# Tuning a nanobody against Multiprotein-bridging factor 1

The target is Multiprotein-bridging factor 1.

Target sequence: MATDGKAVQKIFGEVLRAVRTEREISQQDLALEADLDRTYISMLERGLRQPTLSTLIALADAMGIDAASLVQETTDRLRT

Starting nanobody, numbered sequentially along the chain rather than by an antibody scheme: EVQLVESGGGVVQPGGSLRLSCAASGFLFRFYGMSWVRQAPGKGPEWVSSISGHGGTTLYADSVKGRFTISRDNSKNTLYLQMNSLRPEDTALYYCARDYIRRGRRYIDVSSQGTLVTVSS

Backbone model:
């Protein structure tokens, strides 16, 4: 299946929000820990931006989770 | 409610094998690293092994390297520890734990109650 960039960023945003909220981390705290702008975190979660690989890794590190699993969950959800 | 429930402990002779299981529920299992920790009678807790959320990175204490294998099945929300070539000094309460890494440090935020492994002749 060809990769649809808008579908990917939408699904990634949903995955990011799910993991962040389960970790009980605010958008502000995630932004501070990842050295990113809170507005950018909000745009990612709303599916309005595509993260770079380095940004994805920084988000995972900031949440203390496995970065590869963000990709795995995103690709799994694309199949549904 | 986050839960970790382990099983598979018991009594085994030196040189024998056991497989521990840890069933996880109430959280997004694949995102979290998992660890096995043991506590021998009269001693403090000793880290045994860790595995990344996706399963591709494993770490072992020197005392178990080559004898123990950590693995996980994310489709079954289950963590495993295969213990081979068991020695009397492996006798301990073994428990599984959810971990996360922050600023280069590993933290345990949820652990199971533990299952006893006794290695004696």
């Amino acid at each position: 299946m060809a990769t649809d960039g808008k579908a990917v960023q939408k699904i990634f945003g949903e995955v990011l929000r799910a993991v962040r909220t389960e970790r009980e981390i605010s958008q502000q705290d995630l932004a501070l820990e990842a050295d990113l702008d809170r507005t950018y975190i909000s745009m990612l979660e709303r599916g309005l931006r595509q993260p770079t690989l380095s940004t994805l890794i920084a988000l995972a590190d900031a949440m203390g989770i496995d970065a590869a699993s963000l990709v795995q969950e995103t690709t799994d959800r694309l199949r549904t | 409610e986050v839960q970790l429930v382990e099983s598979g402990g018991g009594v085994v002779q030196p040189g024998g094998s056991l497989r521990l299981s840890c069933a996880a529920s109430g959280f997004l299992f694949r995102f979290y690293g998992m660890s096995w920790v043991r506590q021998a009678p009269g001693k403090g807790p000793e880290w045994v092994s860790s595995i990344s959320g996706h399963g591709g990175t494993t770490l072992y204490a020197d005392s178990v390297k080559g004898r123990f294998t950590i693995s996980r099945d994310n489709s079954k929300n289950t963590l495993y520890l295969q213990m081979n070539s068991l020695r009397p000094e492996d006798t301990a309460l073994y428990y599984c734990a959810r971990d996360y890494i922050r600023r280069g440090r590993r933290y345990i935020d949820v652990s199971s109650q533990g299952t006893l492994v006794t290695v004696s002749s």

Nothing here is measured in a lab: the structures and all effects on binding are a model's predictions.

## 1. Y32F

The first mutant removes the hydroxyl from binder Y32, which hydrogen-bonds to target E22 and rests against E22 and R23. The result is inferior to the starting design by the score.

Phenylalanine keeps the packing but cannot make the hydrogen bond, and binder L28 loses its backbone bond to E22 too. A new salt bridge from binder R98 to E22 does not compensate, suggesting that the hydroxyl helps seat this loop. The starting sequence remains the working design.

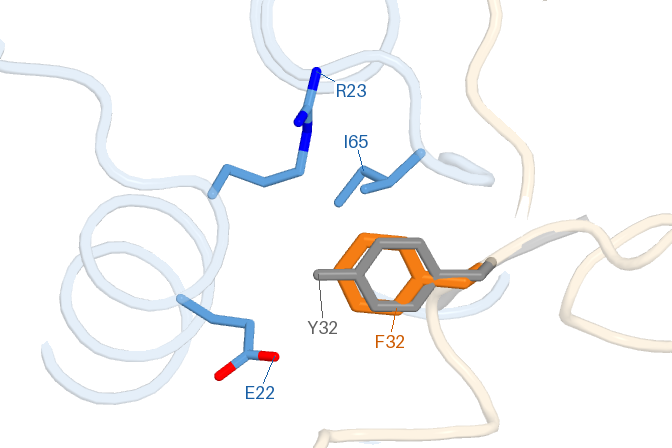
Y32F, with the old side chain in gray, the new one in orange, and target E22, R23 and I65 in blue. Dashes in these pictures mark polar contacts in a single prediction; some don't hold up in repeat predictions, and the text doesn't count them.

## 2. R30N

Binder R30 forms salt bridges with target E73 and D76, lies along S69, Q72 and E73, and makes a backbone hydrogen bond to S69. With asparagine here, the mutant is inferior by the score.

Only the backbone bond survives. A short, neutral side chain probably lacks both the reach and the charge to engage this acidic helix.

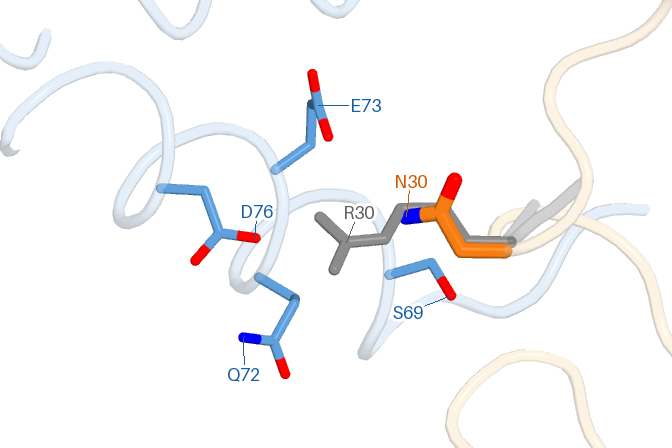
R30N beside target S69, Q72, E73 and D76.

## 3. R102K

Lysine replaces binder R102, which forms a salt bridge with target E33. By the score, the mutant is level with the working design, and arginine stays.

The lysine only grazes E33, so this bridge appears to matter little, perhaps because binder R103 pairs with the same glutamate.

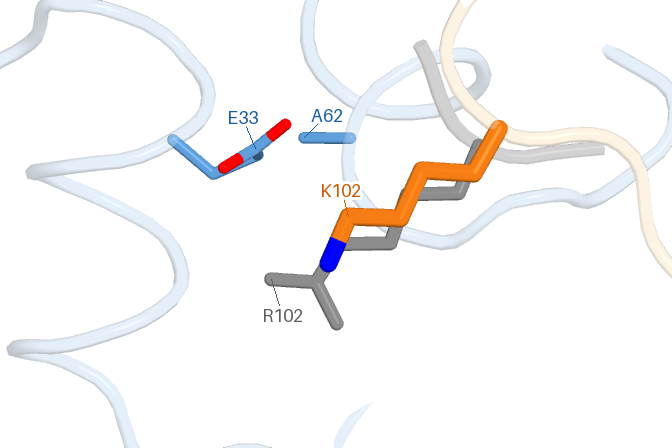
R102K with target E33 and A62.

## 4. R30Y

This substitution puts an aromatic ring in place of binder R30, the partner of target E73 and D76. It is far inferior by the score.

The model can no longer place the nanobody reliably, so there are no new contacts to interpret. Asparagine also removes the charge and costs less, which hints that the rigid ring adds a problem of fit.

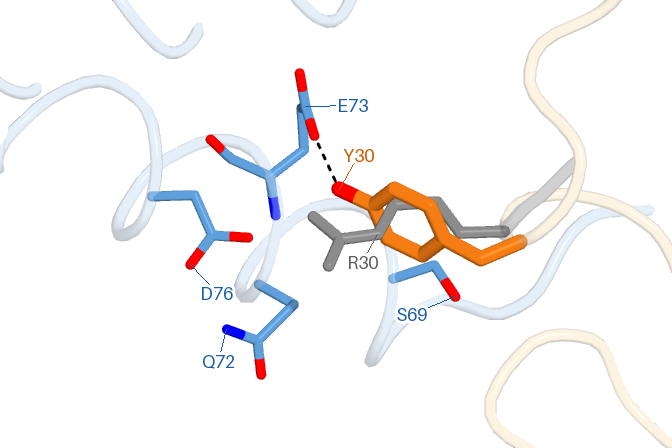
R30Y near target S69, Q72, E73 and D76.

## 5. S52N

Binder S52, in only marginal contact with target D66, becomes asparagine. The score is essentially unchanged, and the substitution is not kept.

Asparagine hydrogen-bonds to D66, but binder F31 loses its backbone bond to that residue. The gain and the loss may simply cancel.

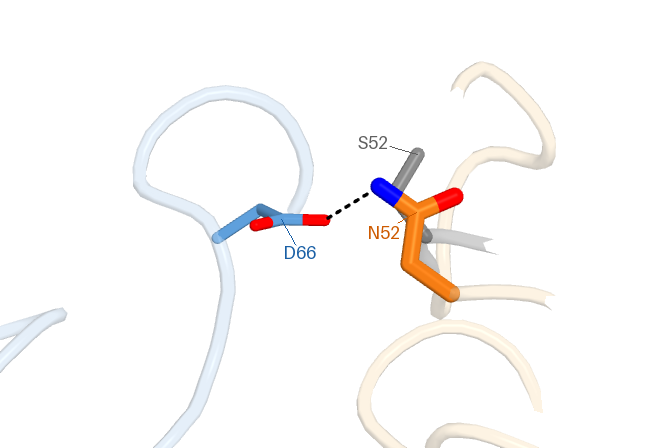
S52N next to target D66.

## 6. Y32I

Isoleucine takes the place of binder Y32, whose ring covers target E22 and R23 while its hydroxyl bonds to E22. By the score, this mutant is far inferior.

No dependable arrangement of the complex emerges. Since phenylalanine costs less, the flat ring probably matters in addition to the hydroxyl, offering a surface that a branched side chain cannot reproduce.

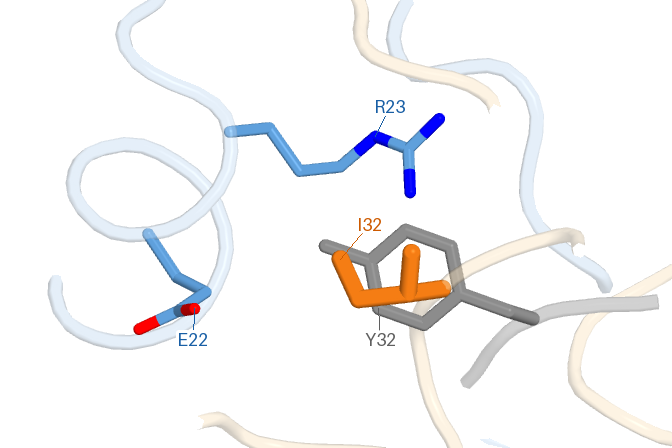
Y32I with target E22 and R23.

## 7. L28F

Binder L28 nestles against target A18, V19 and E22, with a backbone hydrogen bond to E22. Changing it to phenylalanine gives a mutant comparable by the score, so leucine remains.

The ring preserves all those contacts, although binder Y32 stops packing against E22. This helix face seems to accept a larger hydrophobic group without rewarding it.

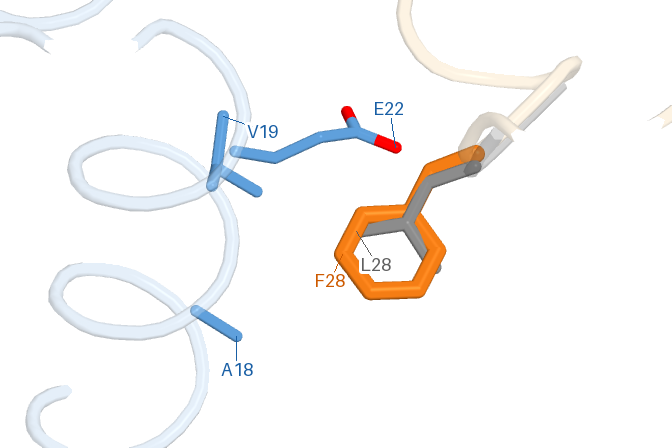
L28F against target A18, V19 and E22.

## 8. Y100F

Here the hydroxyl comes off binder Y100, which leans on target R23 and G64. The score hardly moves, and the working design stays as it is.

Phenylalanine touches the same residues, and binder R102 gains some packing against target E33. Unlike the hydroxyl at position 32, this one looks dispensable.

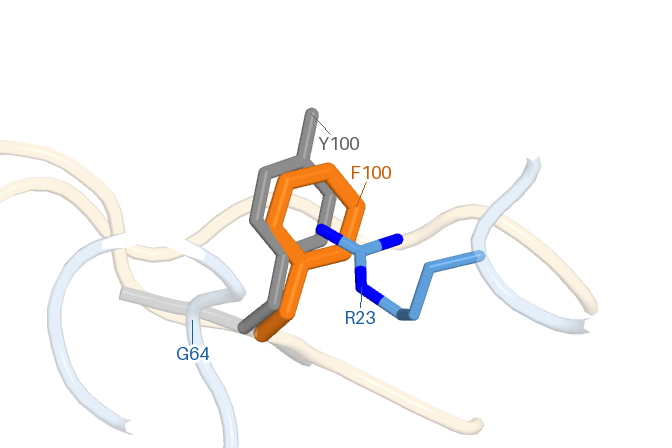
Y100F beside target R23 and G64.

## 9. L28Y

Tyrosine replaces binder L28 at its contact with target A18, V19 and E22. The mutant is on a par with the working design by the score and is not carried forward.

It holds on to A18 and E22, including the backbone hydrogen bond, but gives up V19. The remaining contacts apparently suffice.

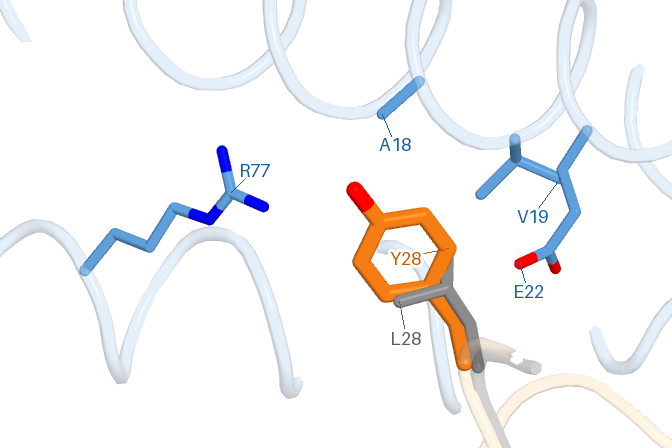
L28Y with target A18, V19, E22 and R77.

## 10. R30E

This substitution reverses the charge of binder R30, which pairs with target E73 and D76. The mutant comes out inferior by the score.

Glutamate keeps the backbone bond to target S69, but the salt bridges vanish and its negative charge sits close to E73. Lost attraction and added repulsion are the likely causes. New contacts elsewhere, including binder Y32 against target I65, do not offset them.

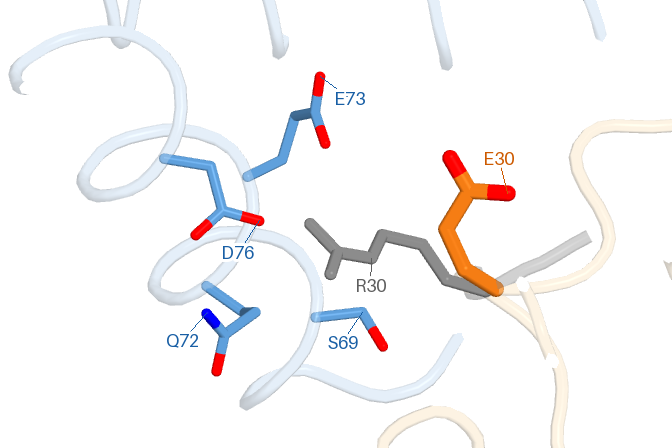
R30E near target S69, Q72, E73 and D76.

## 11. G33Y

Binder G33, which has no consistent contact with the target, becomes tyrosine. This mutant is superior by the score and becomes the working design.

The ring lies against target D66. Nearby, binder Y32 now reaches target I65 and binder H54 adds a backbone hydrogen bond to target S69, though binder R30 loses its packing there. The tyrosine plausibly fills unused space and settles its neighbors around the target loop.

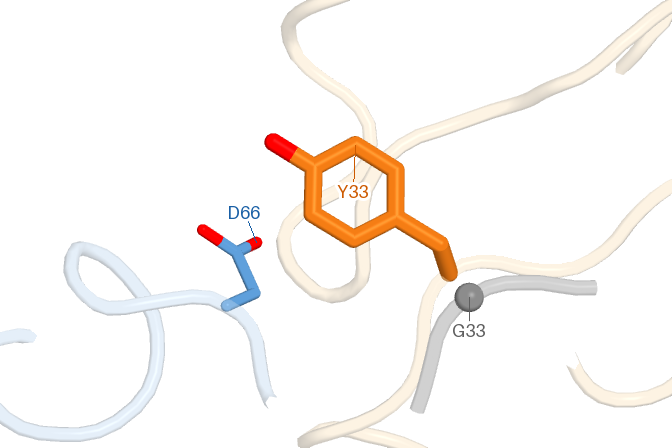
G33Y next to target D66.

## 12. G53L

Leucine is introduced at binder G53, whose backbone hydrogen-bonds to target D66. By the score, the result is far inferior to the new working design.

The predicted complex is too uncertain to read contacts from. Glycine may be needed because it lets the backbone approach D66 closely, or bend in a way that other residues resist.

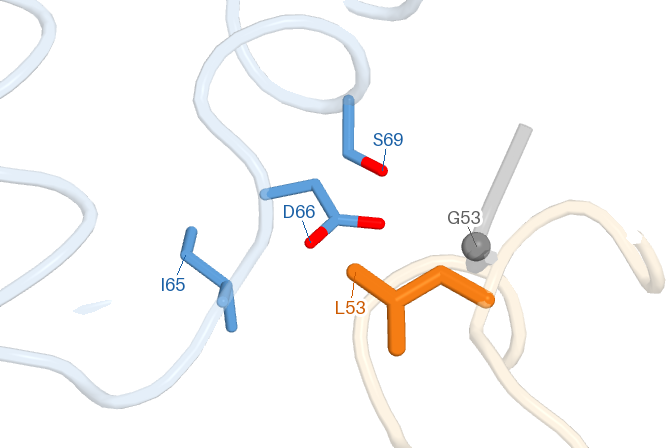
G53L with target I65, D66 and S69.

## 13. Y33V

Binder Y33, resting against target D66, is shortened to valine. The mutant proves far inferior by the score.

Valine scarcely reaches D66, and binder H54 loses its hydrogen bonds to that residue along with its packing on target A68. This suggests that the tyrosine supports the neighboring loop as well as making its own contact.

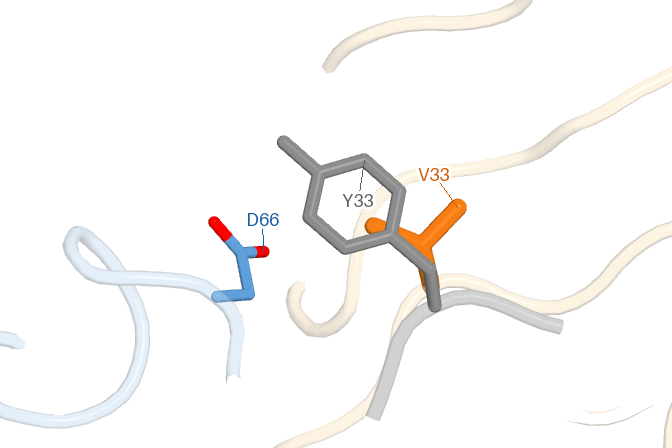
Y33V beside target D66.

## 14. Y100L

Leucine replaces the ring of binder Y100, which contacts target R23 and G64. By the score this is superior, and Y100L joins G33Y in the working design.

Leucine touches the same residues, while the salt bridge from binder D109 to R23 disappears, so the contacts do not explain the gain. Given that phenylalanine changes little, a smaller, nonaromatic side chain may simply fit more comfortably.

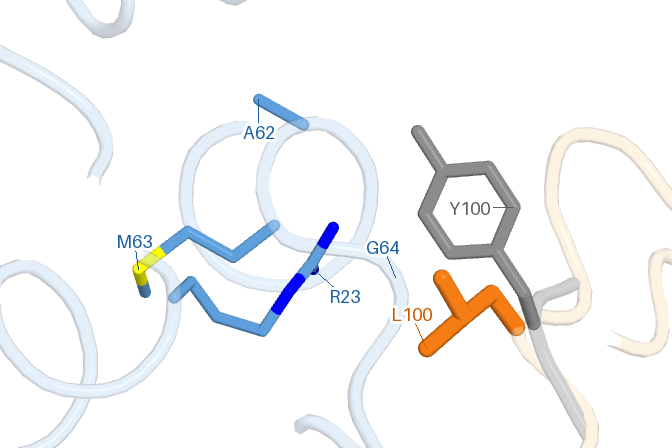
Y100L among target R23, A62, M63 and G64.

## 15. G53Y

Binder G53, with its backbone bond to target D66, now becomes tyrosine. The substitution is far inferior by the score.

The ring presses on target I65 and D66, but the backbone bond is gone. Binder F31 also loses its backbone bond to D66 and its contact with target V15. Together with the leucine result, this suggests that bulk here pushes the interface out of register.

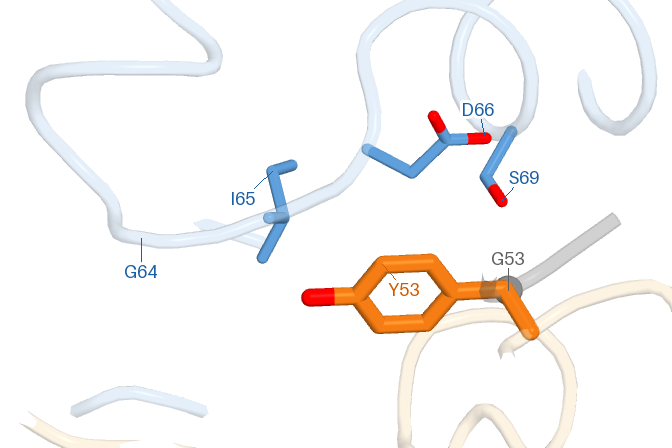
G53Y with target G64, I65, D66 and S69.

## 16. I108P

Proline replaces binder I108, which makes no lasting contact with the target. The mutant is superior by the score, so the working design now carries G33Y/Y100L/I108P.

Proline does not engage the target either, but the backbone hydrogen bond between binder I101 and target G64, seen in the starting design, is restored. Proline restricts backbone motion, so it may act indirectly by holding this long loop in a suitable shape.

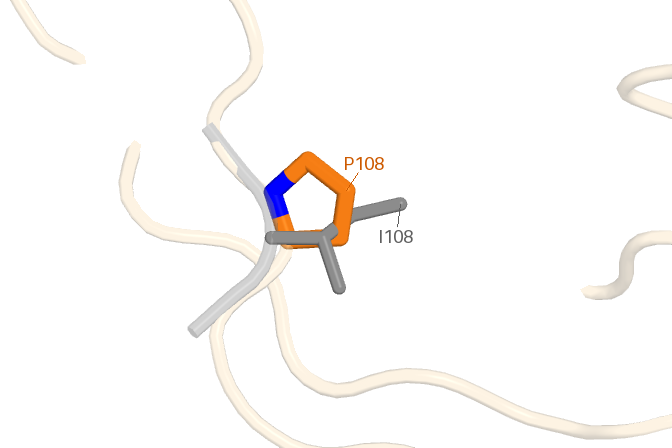
I108P, with no target residue near enough to be drawn.

## 17. L28V

In the working design, binder L28 touches target V19 and E22 and keeps its backbone bond to E22. Valine in its place is far inferior by the score.

Only the packing against E22 remains, and binder R30 loses contacts with target Q72, E73 and D76, including the D76 salt bridge. Since phenylalanine and tyrosine are tolerated in the starting design, valine is probably too short, or branches too near the backbone, to keep the loop seated.

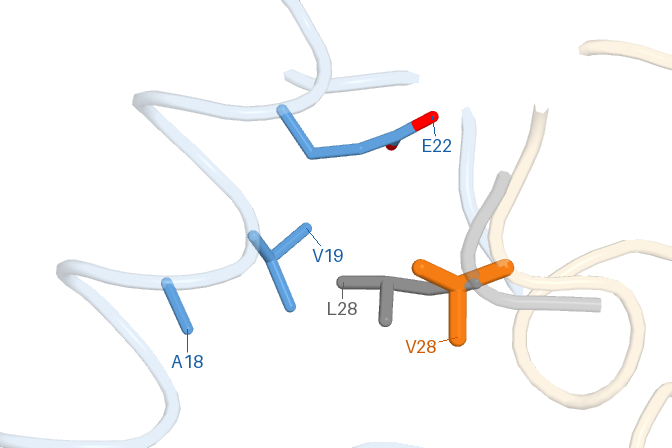
L28V near target A18, V19 and E22.

## 18. Y33L

This mutant swaps binder Y33, which lies against target D66, for leucine. It is far inferior to the working design by the score.

Leucine finds no stable contact with the target. As with valine, hydrophobic character alone seems insufficient, and the reach or flat face of tyrosine is likely what counts.

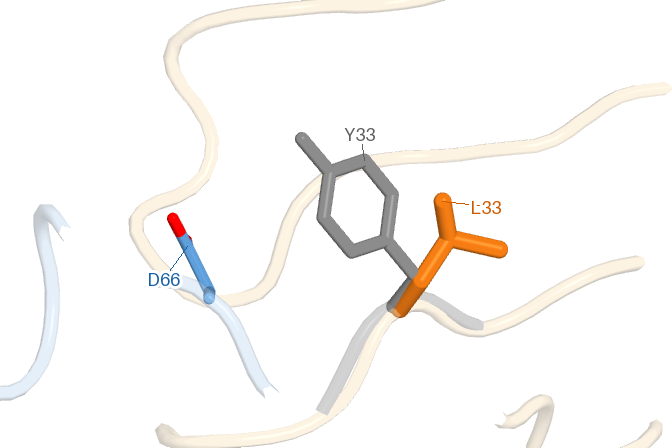
Y33L with target D66.

## 19. S52R

Arginine replaces binder S52, which just brushes target D66. By the score the mutant is inferior, and serine stays.

Arginine packs against D66 and forms a salt bridge with it, but binder H54 loses its hydrogen bonds to target D66 and S69. As with asparagine, a new bond to D66 comes at the expense of existing ones, suggesting that this aspartate has little room for another partner.

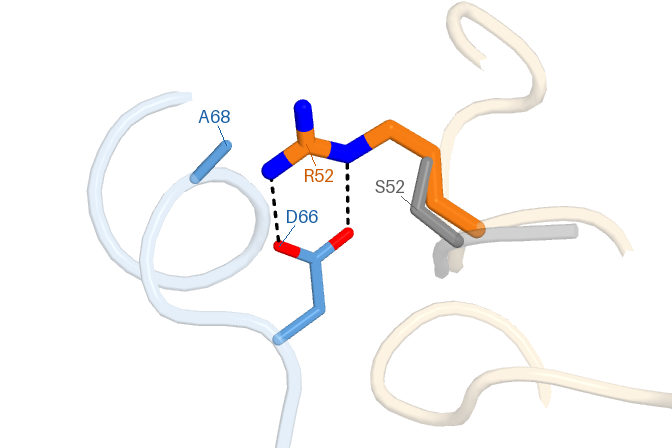
S52R beside target D66 and A68.

## What this target wants from a binder

The best design is G33Y/Y100L/I108P. It is far superior to the starting nanobody by the score, and its interface is predicted with confidence.

Final sequence: EVQLVESGGGVVQPGGSLRLSCAASGFLFRFYYMSWVRQAPGKGPEWVSSISGHGGTTLYADSVKGRFTISRDNSKNTLYLQMNSLRPEDTALYYCARDLIRRGRRYPDVSSQGTLVTVSS

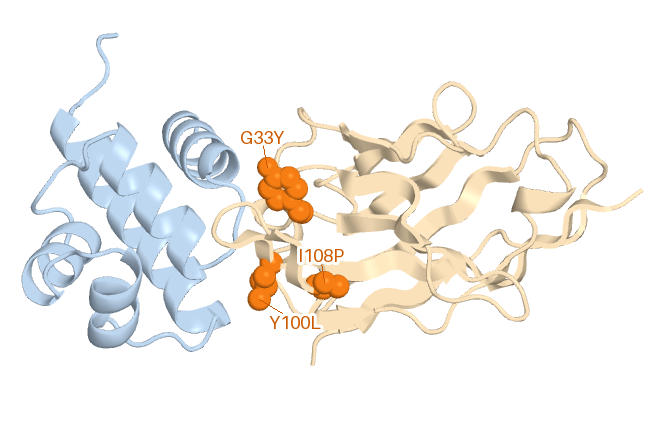
The whole final complex, with the target in pale blue, the binder in pale orange, and side chains that differ from the start as orange spheres.

The predictions favor a binder that fits closely around the target loop from G64 to D66. On the binder, that means tyrosine at 33, glycine at 53, and undisturbed hydrogen bonds from F31, H54 and I101. Leucine is preferred at 100, and proline at 108 seems to help from outside the interface.

On the target's helices, the predictions favor arginine at binder position 30 for the acidic E73 and D76, tyrosine at 32 for E22 and R23, and leucine or an aromatic ring at 28. Binder F31 sits in a hydrophobic patch that includes target V15, V19, I65 and L70, although no mutant tests it. Binder position 102, near target E33, accepts arginine or lysine.

The binder changes that the predictions disfavor are bulk at 53, replacing the arginine at 30, aliphatic side chains at 32 or 33, valine at 28, and any new contact with target D66 that displaces the hydrogen bonds H54 already makes.